Engineer: The target is a phage tail protein from Gammaproteobacteria: MPATSQPSRDSILSDPDALSCTIYRAHETDPDGEELDMGDARVIITGQFEPPQEWDAKARADYFDGMPEEAFFTAVFASEAGSDSKGFFTVEADDYAAVTELDGSIAMFYVCERLDDGSYVMLREEDDEE

The starting antibody Fv, with its heavy chain (HC) and light chain (LC) each numbered sequentially, is: VH: EVQLVQSGAEVKKPGASVKVSCKASGYRSNYYPIYWVRQAPGQGLEWIGEISPAFGITNFNEKFKSRATLTVDTSTSTAYLELSSLRSEDTAVYYCARGYWLSYWGQGTLVTVSS VL: DIQMTQSPSSLSASVGDRVTITCKASQNIDGLLAWFQQKPGKAPKGLIRSADTLESGVPSRFSGSGSGTDFTLTISSLQPEDFATYYCQQSYSTPFTFGQGTKVEIK

The predicted pose of the binder on its target:
């Protein structure tokens, strides 16, 4: 196995802090079309995204694009399907994660990008209940 | 491809209200802020405000704050600007735009306020 | 509010000329400046974000530079389709104000 700064798939799947989630992917040709259910995964939300210190105001503005910085989180994922099975998938940018929190509620996250170290940056959707 | 399609032109009398719609297409349309900008005939661009529907954020130019209402219907990805107590000075083309850098613009909605 | 002052208000130039438009902010805006092009009867179109970064699909003859309070839009070789009004905008502090515009006319 290659050395990484992030946990392995097996480590994620066995981690007691990992949460269950389902990954959805946008329809390939119709952005308003029905999303594809990619399958189940485990996720560890490692914290709030911390932008690199060398980013100036312009880099931060480009990255956050008007969205609140505190809604950005880092995570690692592992598909529950085996790596050589038909159901295996890798989480990609623009995917959604429906994460089952410890209290049983569903939190929705939008996956912004995969970082070079194999972790992900994602946006937590805020409930809009009034 | 991101597209912003706005409602058609309006003619209003002073004191009335107008509600302009802006339907955003594209994946993730509910996460990006929608900005509102207007342009009076022969004049420059004036920033009105912004709404971020997924994050519950609105910000207004103070000039408009008492008369403007920004809302979004997330089920249709449609943003609305409502401007009340209209005056002749409110005659303008009203634009919606998306992204912090205003990279995508609607086609504009002419609102004419006259007696 | 942050005031954005453009110079010149208008100019005439020939196809092939190098055109320079300046934008001055009333305070430091940390490079949070964008440039827009607007043709008559059309919505504005984004040209430059972050003071110096071309928006997607914008020809490489357009460039932006500057920092602090002083910013410049340059068209290295003016083309007939560049006849338009150009606006700068700061996004450092709300309200996100625009410059008054610069009308470019081709002679």
């Amino acid at each position: 196995m290659p050395a990484t700064s992030q946990p392995s798939r097996d480590s994620i799947l066995s981690d007691p802090d990992a949460l269950s989630c389902t990954i959805y992917r946008a329809h390939e040709t119709d952005p308003d079309g029905e999303e594809l259910d990619m399958g189940d995964a485990r996720v560890i939300i490692t914290g709030q995204f911390e932008p690199p210190q060398e980013w100036d105001a312009k880099a931060r503005a480009d990255y956050f694009d008007g969205m609140p910085e505190e809604a950005f989180f880092t995570a690692v994922f592992a598909s529950e399907a085996g790596s050589d099975s038909k159901g295996f998938f890798t989480v990609e940018a623009d995917d959604y994660a429906a994460v089952t929190e410890l209290d049983g509620s569903i939190a929705m996250f939008y996956v912004c990008e995969r970082l070079d170290d194999g972790s992900y940056v994602m946006l937590r959707e805020e409930d809009d209940e009034e | 491809e991101v597209q912003l399609v706005q409602s058609g032109a309006e003619v209003k009398k002073p004191g009335a209200s107008v509600k302009v719609s802006c339907k955003a297409s594209g994946y993730r349309s509910n996460y990006y802020p929608i900005y509102w900008v207007r342009q009076a005939p022969g004049q420059g661009l004036e920033w009105i405000g912004e709404i971020s529907p997924a994050f519950g954020i609105t910000n207004f130019n103070e000039k408009f704050k008492s008369r403007a209402t920004l809302t979004v219907d997330t089920s249709t990805s449609t943003a609305y600007l409502e401007l009340s107590s209209l005056r002749s000075e409110d005659t303008a083309v009203y634009y919606c735009a998306r992204g912090y850098w205003l990279s995508y613009w609607g086609q504009g909605t002419l609102v004419t306020v006259s007696s | 509010d942050i005031q954005m002052t453009q110079s010149p208000s208008s100019l005439s130039a020939s196809v092939g000329d190098r055109v320079t438009i300046t934008c001055k902010a009333s305070q430091n805006i940390d490079g949070l400046l964008a440039w827009f092009q607007q043709k008559p009867g059309k919505a504005p179109k984004g040209l430059i974000r972050s003071a110096d970064t071309l928006e997607s699909g914008v020809p490489s003859r357009f460039s932006g530079s500057g920092s602090g309070t002083d910013f410049t839009l340059t068209i290295s070789s003016l083309q007939p389709e560049d006849f338009a009004t150009y606006y700068c905008q700061q996004s450092y502090s709300t309200p996100f104000t625009f410059g008054q515009g610069t009308k470019v006319e081709i002679k």

Analyst: Every structure and binding effect here is a computed prediction, not a measurement.

Engineer: Tell me whether the HC F55Y + HC G99H variant gains or loses predicted affinity for the target.

Analyst: It loses a great deal. HC F55, in CDR-H2, starts against a hydrophobic patch of target M67, P68, A71 and L123, while HC G99, in CDR-H3, just grazes target D65. With an added hydroxyl at one site and a ring at the other, no reliable bound structure emerges. I can't divide the blame, and the starting design remains the current lead.

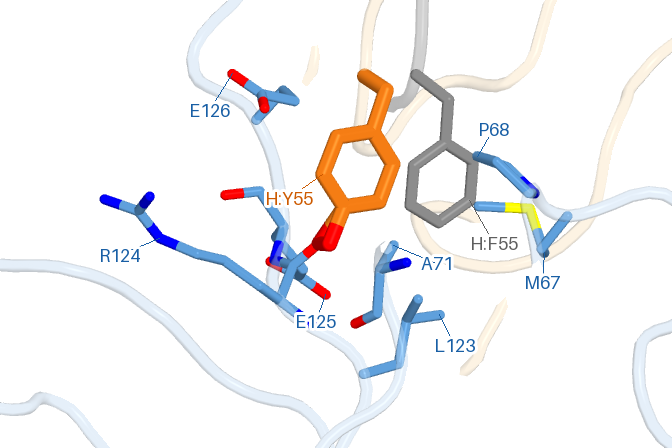
HC F55Y near target M67, P68, A71 and L123, with the old side chain gray, the new one orange and target residues blue. These views use one predicted model apiece and draw its polar contacts as dashes; the text goes by what most predictions agree on, which may be fewer bonds.

Engineer: HC Y27E + HC G99E: keep or toss, going by predicted binding?

Analyst: Either. Binding is about the same, so the current lead stays. HC Y27, in CDR-H1, lies against target A26 and Y96, whereas the glutamate finds no lasting partner. HC E99 puts a negative charge near target D65. HC R28 also loses its salt bridge to target D94, and HC W101 its contact with target A61. All that sounds costly, so the contacts don't explain the even result.

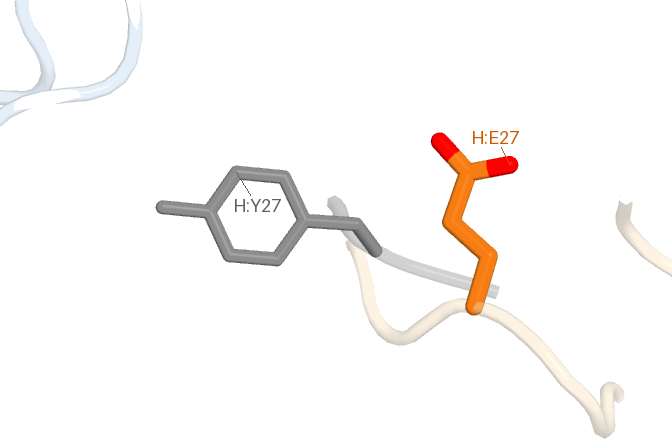
HC Y27E, with the old binder overlaid on the new pose and no target residue near enough to draw.

Engineer: Does HC Y27H help or hurt predicted binding?

Analyst: Neither. Histidine gives up tyrosine's packing against target A26 and Y96 and forms hydrogen bonds to target D94 and Y110. That may be a fair trade of ring surface for polar contacts, but the swap isn't carried forward.

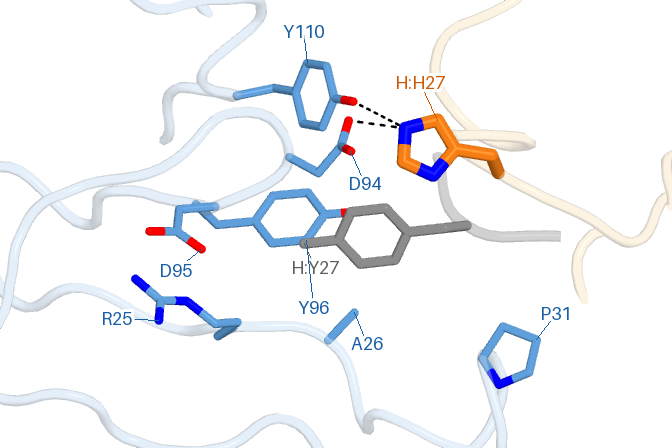
HC Y27H among target A26, D94, Y96 and Y110.

Engineer: Would the HC P53Y + HC I57M variant be expected to bind weaker than the current lead, or stronger?

Analyst: Probably neither; roughly equal. Both sit in CDR-H2. HC 53 has no consistent target contact as proline or tyrosine. HC I57 rests on target P68, while the more flexible methionine only brushes target G66 and P68, and the salt bridge from HC R28 to target D94 goes. The extra ring seems to buy nothing, and neither swap stays.

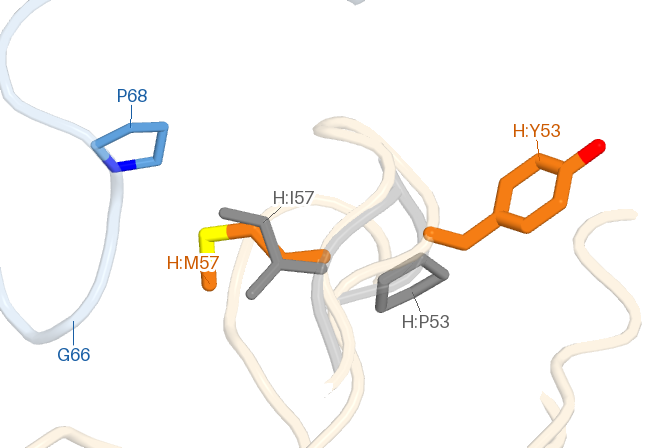
HC P53Y + HC I57M, with target G66 and P68.

Engineer: Could you give me your verdict on HC G99A: a help, a hindrance, or neither for predicted binding?

Analyst: A major hindrance. One added methyl group, where glycine skims target D65, leaves no dependable docking arrangement. Glycine permits backbone shapes that other residues resist, which could matter to CDR-H3. Yet the variant with glutamate here held level, so neither a strict need for glycine nor simple crowding explains it. We keep HC G99.

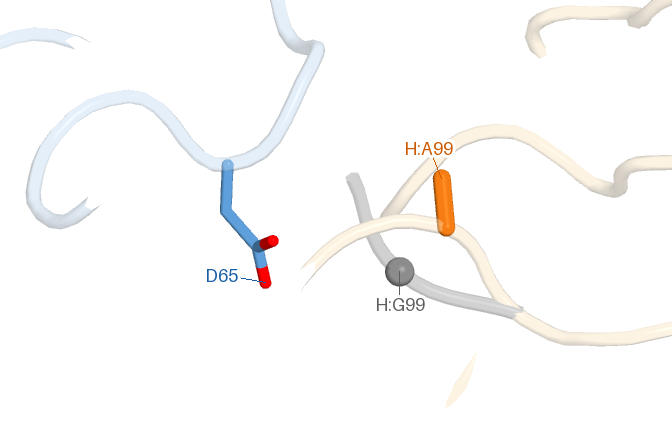
HC G99A beside target D65, with the variant overlaid on the earlier design's pose.

Engineer: Is the HC Y35V + HC G99D variant predicted to bind worse?

Analyst: Yes, far worse. HC Y35, in CDR-H1, only lightly meets target G66, as HC G99 does target D65. One swap removes a large ring, the other adds an acid near an acid, and the complex can no longer be modelled convincingly. Charge repulsion alone is a poor explanation, given the glutamate variant. Both swaps are dropped.

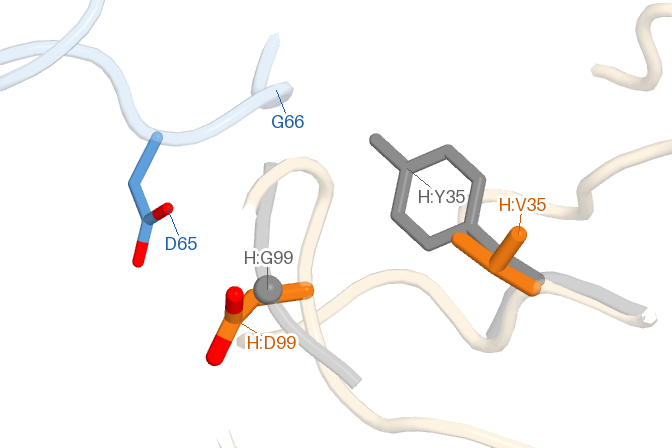
HC Y35V + HC G99D near target D65 and G66, with the variant overlaid on the earlier design's pose.

Engineer: Does HC Y31R + LC G31N gain or lose predicted affinity?

Analyst: It loses heavily, with no trustworthy binding mode, and is set aside. HC Y31, in CDR-H1, lies against target Y96, Y110 and E125 and hydrogen-bonds to that glutamate. LC G31, in CDR-L1, is at the fringe of target K58. Arginine might suit the nearby acid while fitting the aromatic surface poorly, but the LC swap could equally be responsible.

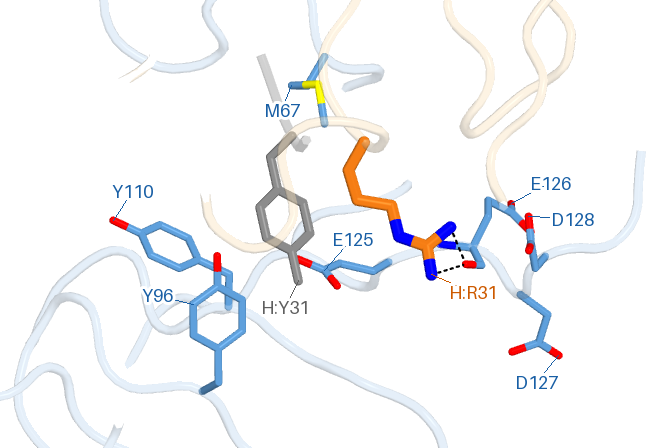
HC Y31R near target Y96, Y110 and E125.

Engineer: HC Y32H + HC F55T: keep or toss?

Analyst: Toss; predicted binding worsens. HC Y32, in CDR-H1, covers target D65 and M67, which histidine hardly reaches. Small, polar HC T55 retains target P68 but lets go of M67, A71 and L123. HC P33 picks up target M67, though HC R28 loses its hydrogen bond and packing with target Y110. Uncovering the hydrophobic patch is a plausible cost, but this pair doesn't isolate it.

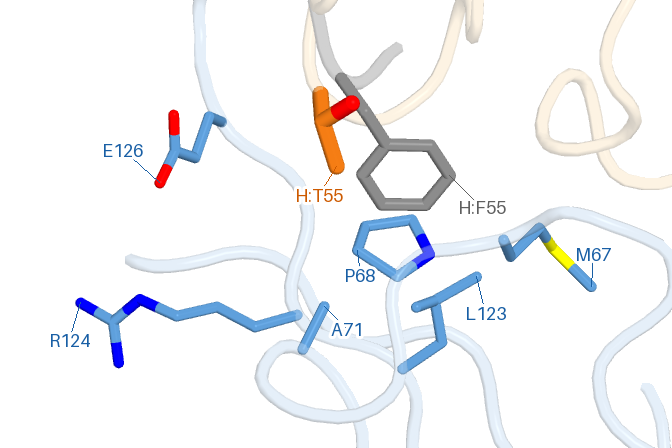
HC F55T with target M67, P68, A71 and L123.

Engineer: Does HC Y31I + HC Y32H help or hurt?

Analyst: It helps predicted binding and becomes the current lead. HC I31 keeps contact with target Y110 but gives up target Y96 and E125, hydrogen bond included. HC H32 only grazes target M67. Meanwhile HC R28 settles against target Y96, and HC A54 against target E125, so smaller side chains may let their neighbors fit better. Neither swap earns the credit alone. Still, HC Y32H can evidently be tolerated, which points suspicion at HC F55T in the previous variant.

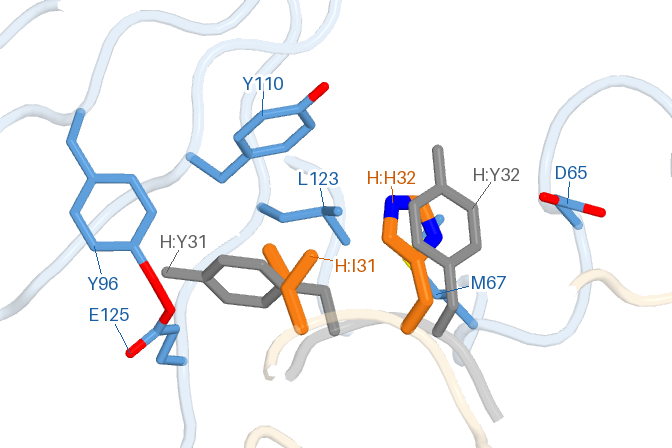
HC Y31I + HC Y32H with target D65, M67, Y96, Y110 and E125.

Engineer: Would HC S52K bind weaker than the current lead, or stronger, by prediction?

Analyst: Stronger, most likely. Serine at this CDR-H2 position has no regular target contact, while lysine hydrogen-bonds to the backbone of target G66. Its length presumably lets it reach a loop carbonyl that serine cannot. A positive charge may also suit this acidic target, though no salt bridge appears. The swap joins the current lead.

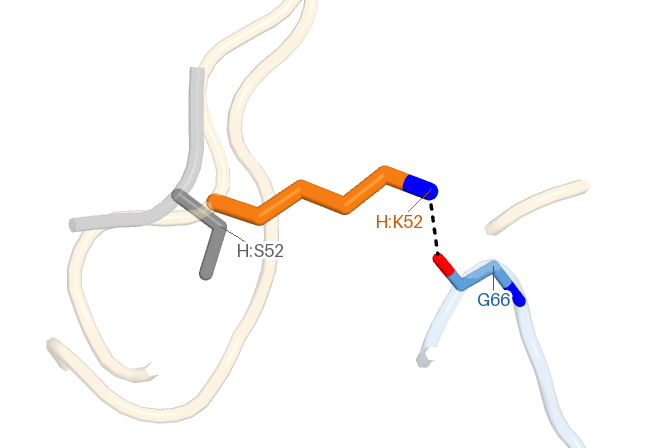
HC S52K and target G66.

Engineer: What's your verdict on HC R28Y + LC G31D for predicted binding?

Analyst: A severe hindrance, so both are discarded. In the current lead, HC R28 in CDR-H1 forms a salt bridge with target E35, lies against target Y96 and has a backbone hydrogen bond with it. Tyrosine cannot supply that charge. LC D31 might seem a match for target K58, which the glycine skirts, but no credible complex results. Losing the arginine could matter, although both variants that replace LC G31 fare badly, so that site is suspect too.

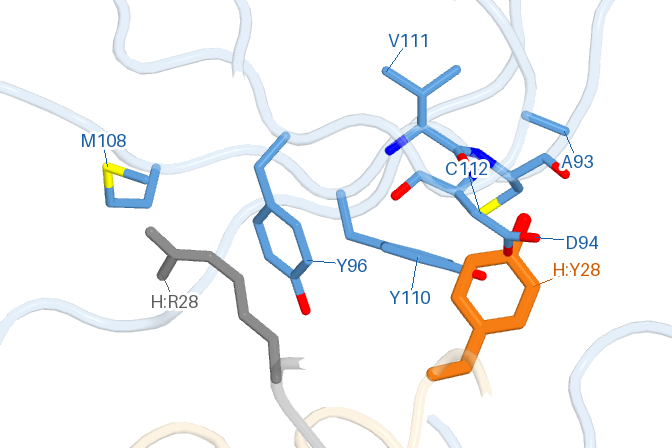
HC R28Y near target D94, Y96 and Y110, with the variant overlaid on the earlier design's pose.

Engineer: Is HC G99P + LC S50D predicted to bind worse?

Analyst: Yes, much worse, with no well-defined bound arrangement. Proline restricts the backbone at the sensitive HC 99 site beside target D65. LC S50, in CDR-L2, sits against target K58 on a helix and has a backbone hydrogen bond with it. Aspartate there could attract that lysine but also repel nearby target D62. Either swap may contribute, and neither stays.

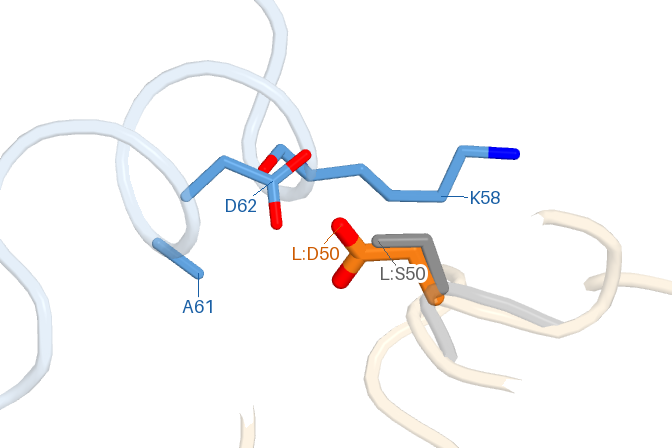
LC S50D near target K58, A61 and D62, with the variant overlaid on the earlier design's pose.

Engineer: Does HC Y27N + HC G56E gain or lose predicted affinity?

Analyst: It loses affinity, so the current lead stands. HC Y27 by now contacts target R25, A26, E35 and Y96, with a hydrogen bond to E35, and asparagine holds none of these. In CDR-H2, HC G56 just skims target E126, whereas glutamate presses against it, acid to acid. HC A54 loses target E125 and its backbone hydrogen bond with target E126, and HC F55 loses target M67. New contacts, from HC P33 to target G66 and from HC K52 and A54 to target P68, apparently don't compensate. Repulsion may shift CDR-H2. Earlier swaps at HC 27 were tolerated, but that tyrosine had fewer partners then, so both swaps remain suspects.

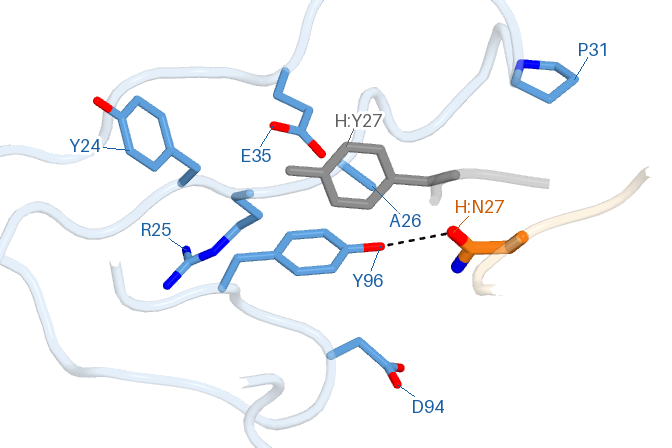
HC Y27N near target R25, A26, E35 and Y96.

Engineer: HC G56N + HC Y100F: keep or toss?

Analyst: Keep; predicted binding improves. Where glycine only skirts target E126, neutral HC N56 hydrogen-bonds to the backbone of target D127. In CDR-H3, HC F100 preserves tyrosine's contacts with target A61, D65 and G66, including the backbone hydrogen bond with D65, so the hydroxyl looks dispensable. The asparagine's new bond is the visible gain, but the two swaps aren't tested separately.

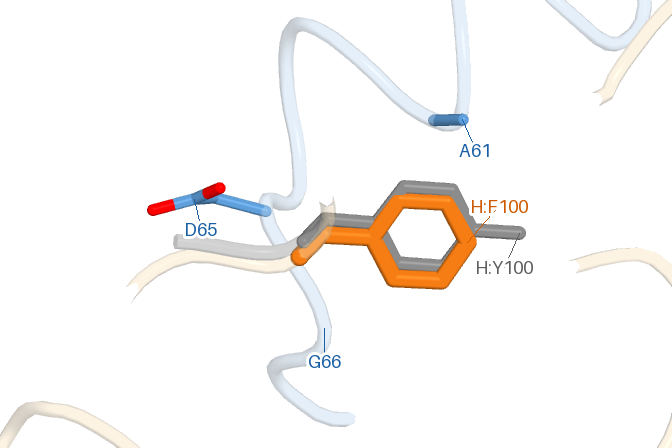
HC Y100F with target A61, D65 and G66.

Engineer: Which design comes out best overall?

Analyst: That last one, carrying HC Y31I + HC Y32H + HC S52K + HC G56N + HC Y100F. It is predicted to bind far better than the start, with a confidently modelled interface: VH: EVQLVQSGAEVKKPGASVKVSCKASGYRSNIHPIYWVRQAPGQGLEWIGEIKPAFNITNFNEKFKSRATLTVDTSTSTAYLELSSLRSEDTAVYYCARGFWLSYWGQGTLVTVSS VL: DIQMTQSPSSLSASVGDRVTITCKASQNIDGLLAWFQQKPGKAPKGLIRSADTLESGVPSRFSGSGSGTDFTLTISSLQPEDFATYYCQQSYSTPFTFGQGTKVEIK

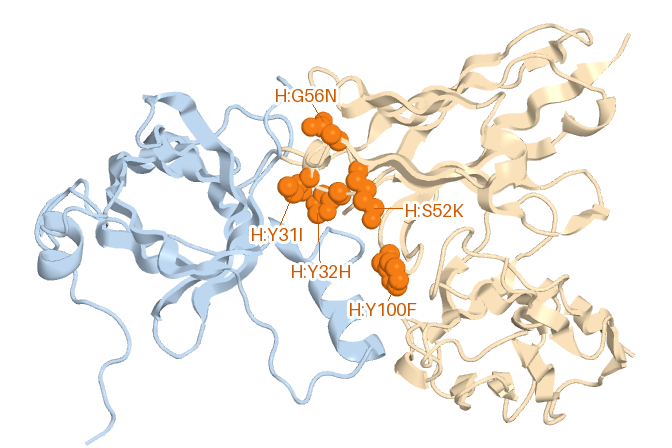
The final complex, with the target pale blue, the binder pale orange and side chains that differ from the start as orange spheres.

Engineer: So what does this target want from a binder?

Analyst: The predictions favor hydrophobic cover supported by well-placed polar contacts. Phenylalanine at HC 55 spans target M67, P68, A71 and L123, and a ring at HC 100 covers target A61, D65 and G66. HC I31 fits against target Y110, L123 and E125, with histidine accepted at HC 32. HC Y27 and R28 flank target Y96, the arginine now pairing with target E125.

Along the target's loops, they favor hydrogen bonds to the backbone: HC K52 to G66, HC A54 to E126 and HC N56 to D127. On the target's helix, the best design retains complementary charges, LC D52 with target K58 and framework LC R49 with target D62, which HC W101 and LC S50 also hydrogen-bond.

They argue against replacing HC G99, despite the glutamate exception. More tentatively, since the evidence comes from paired swaps, avoid shrinking HC F55, removing the charge at HC 28, replacing LC G31, or putting an acid at HC 56 beside target E126.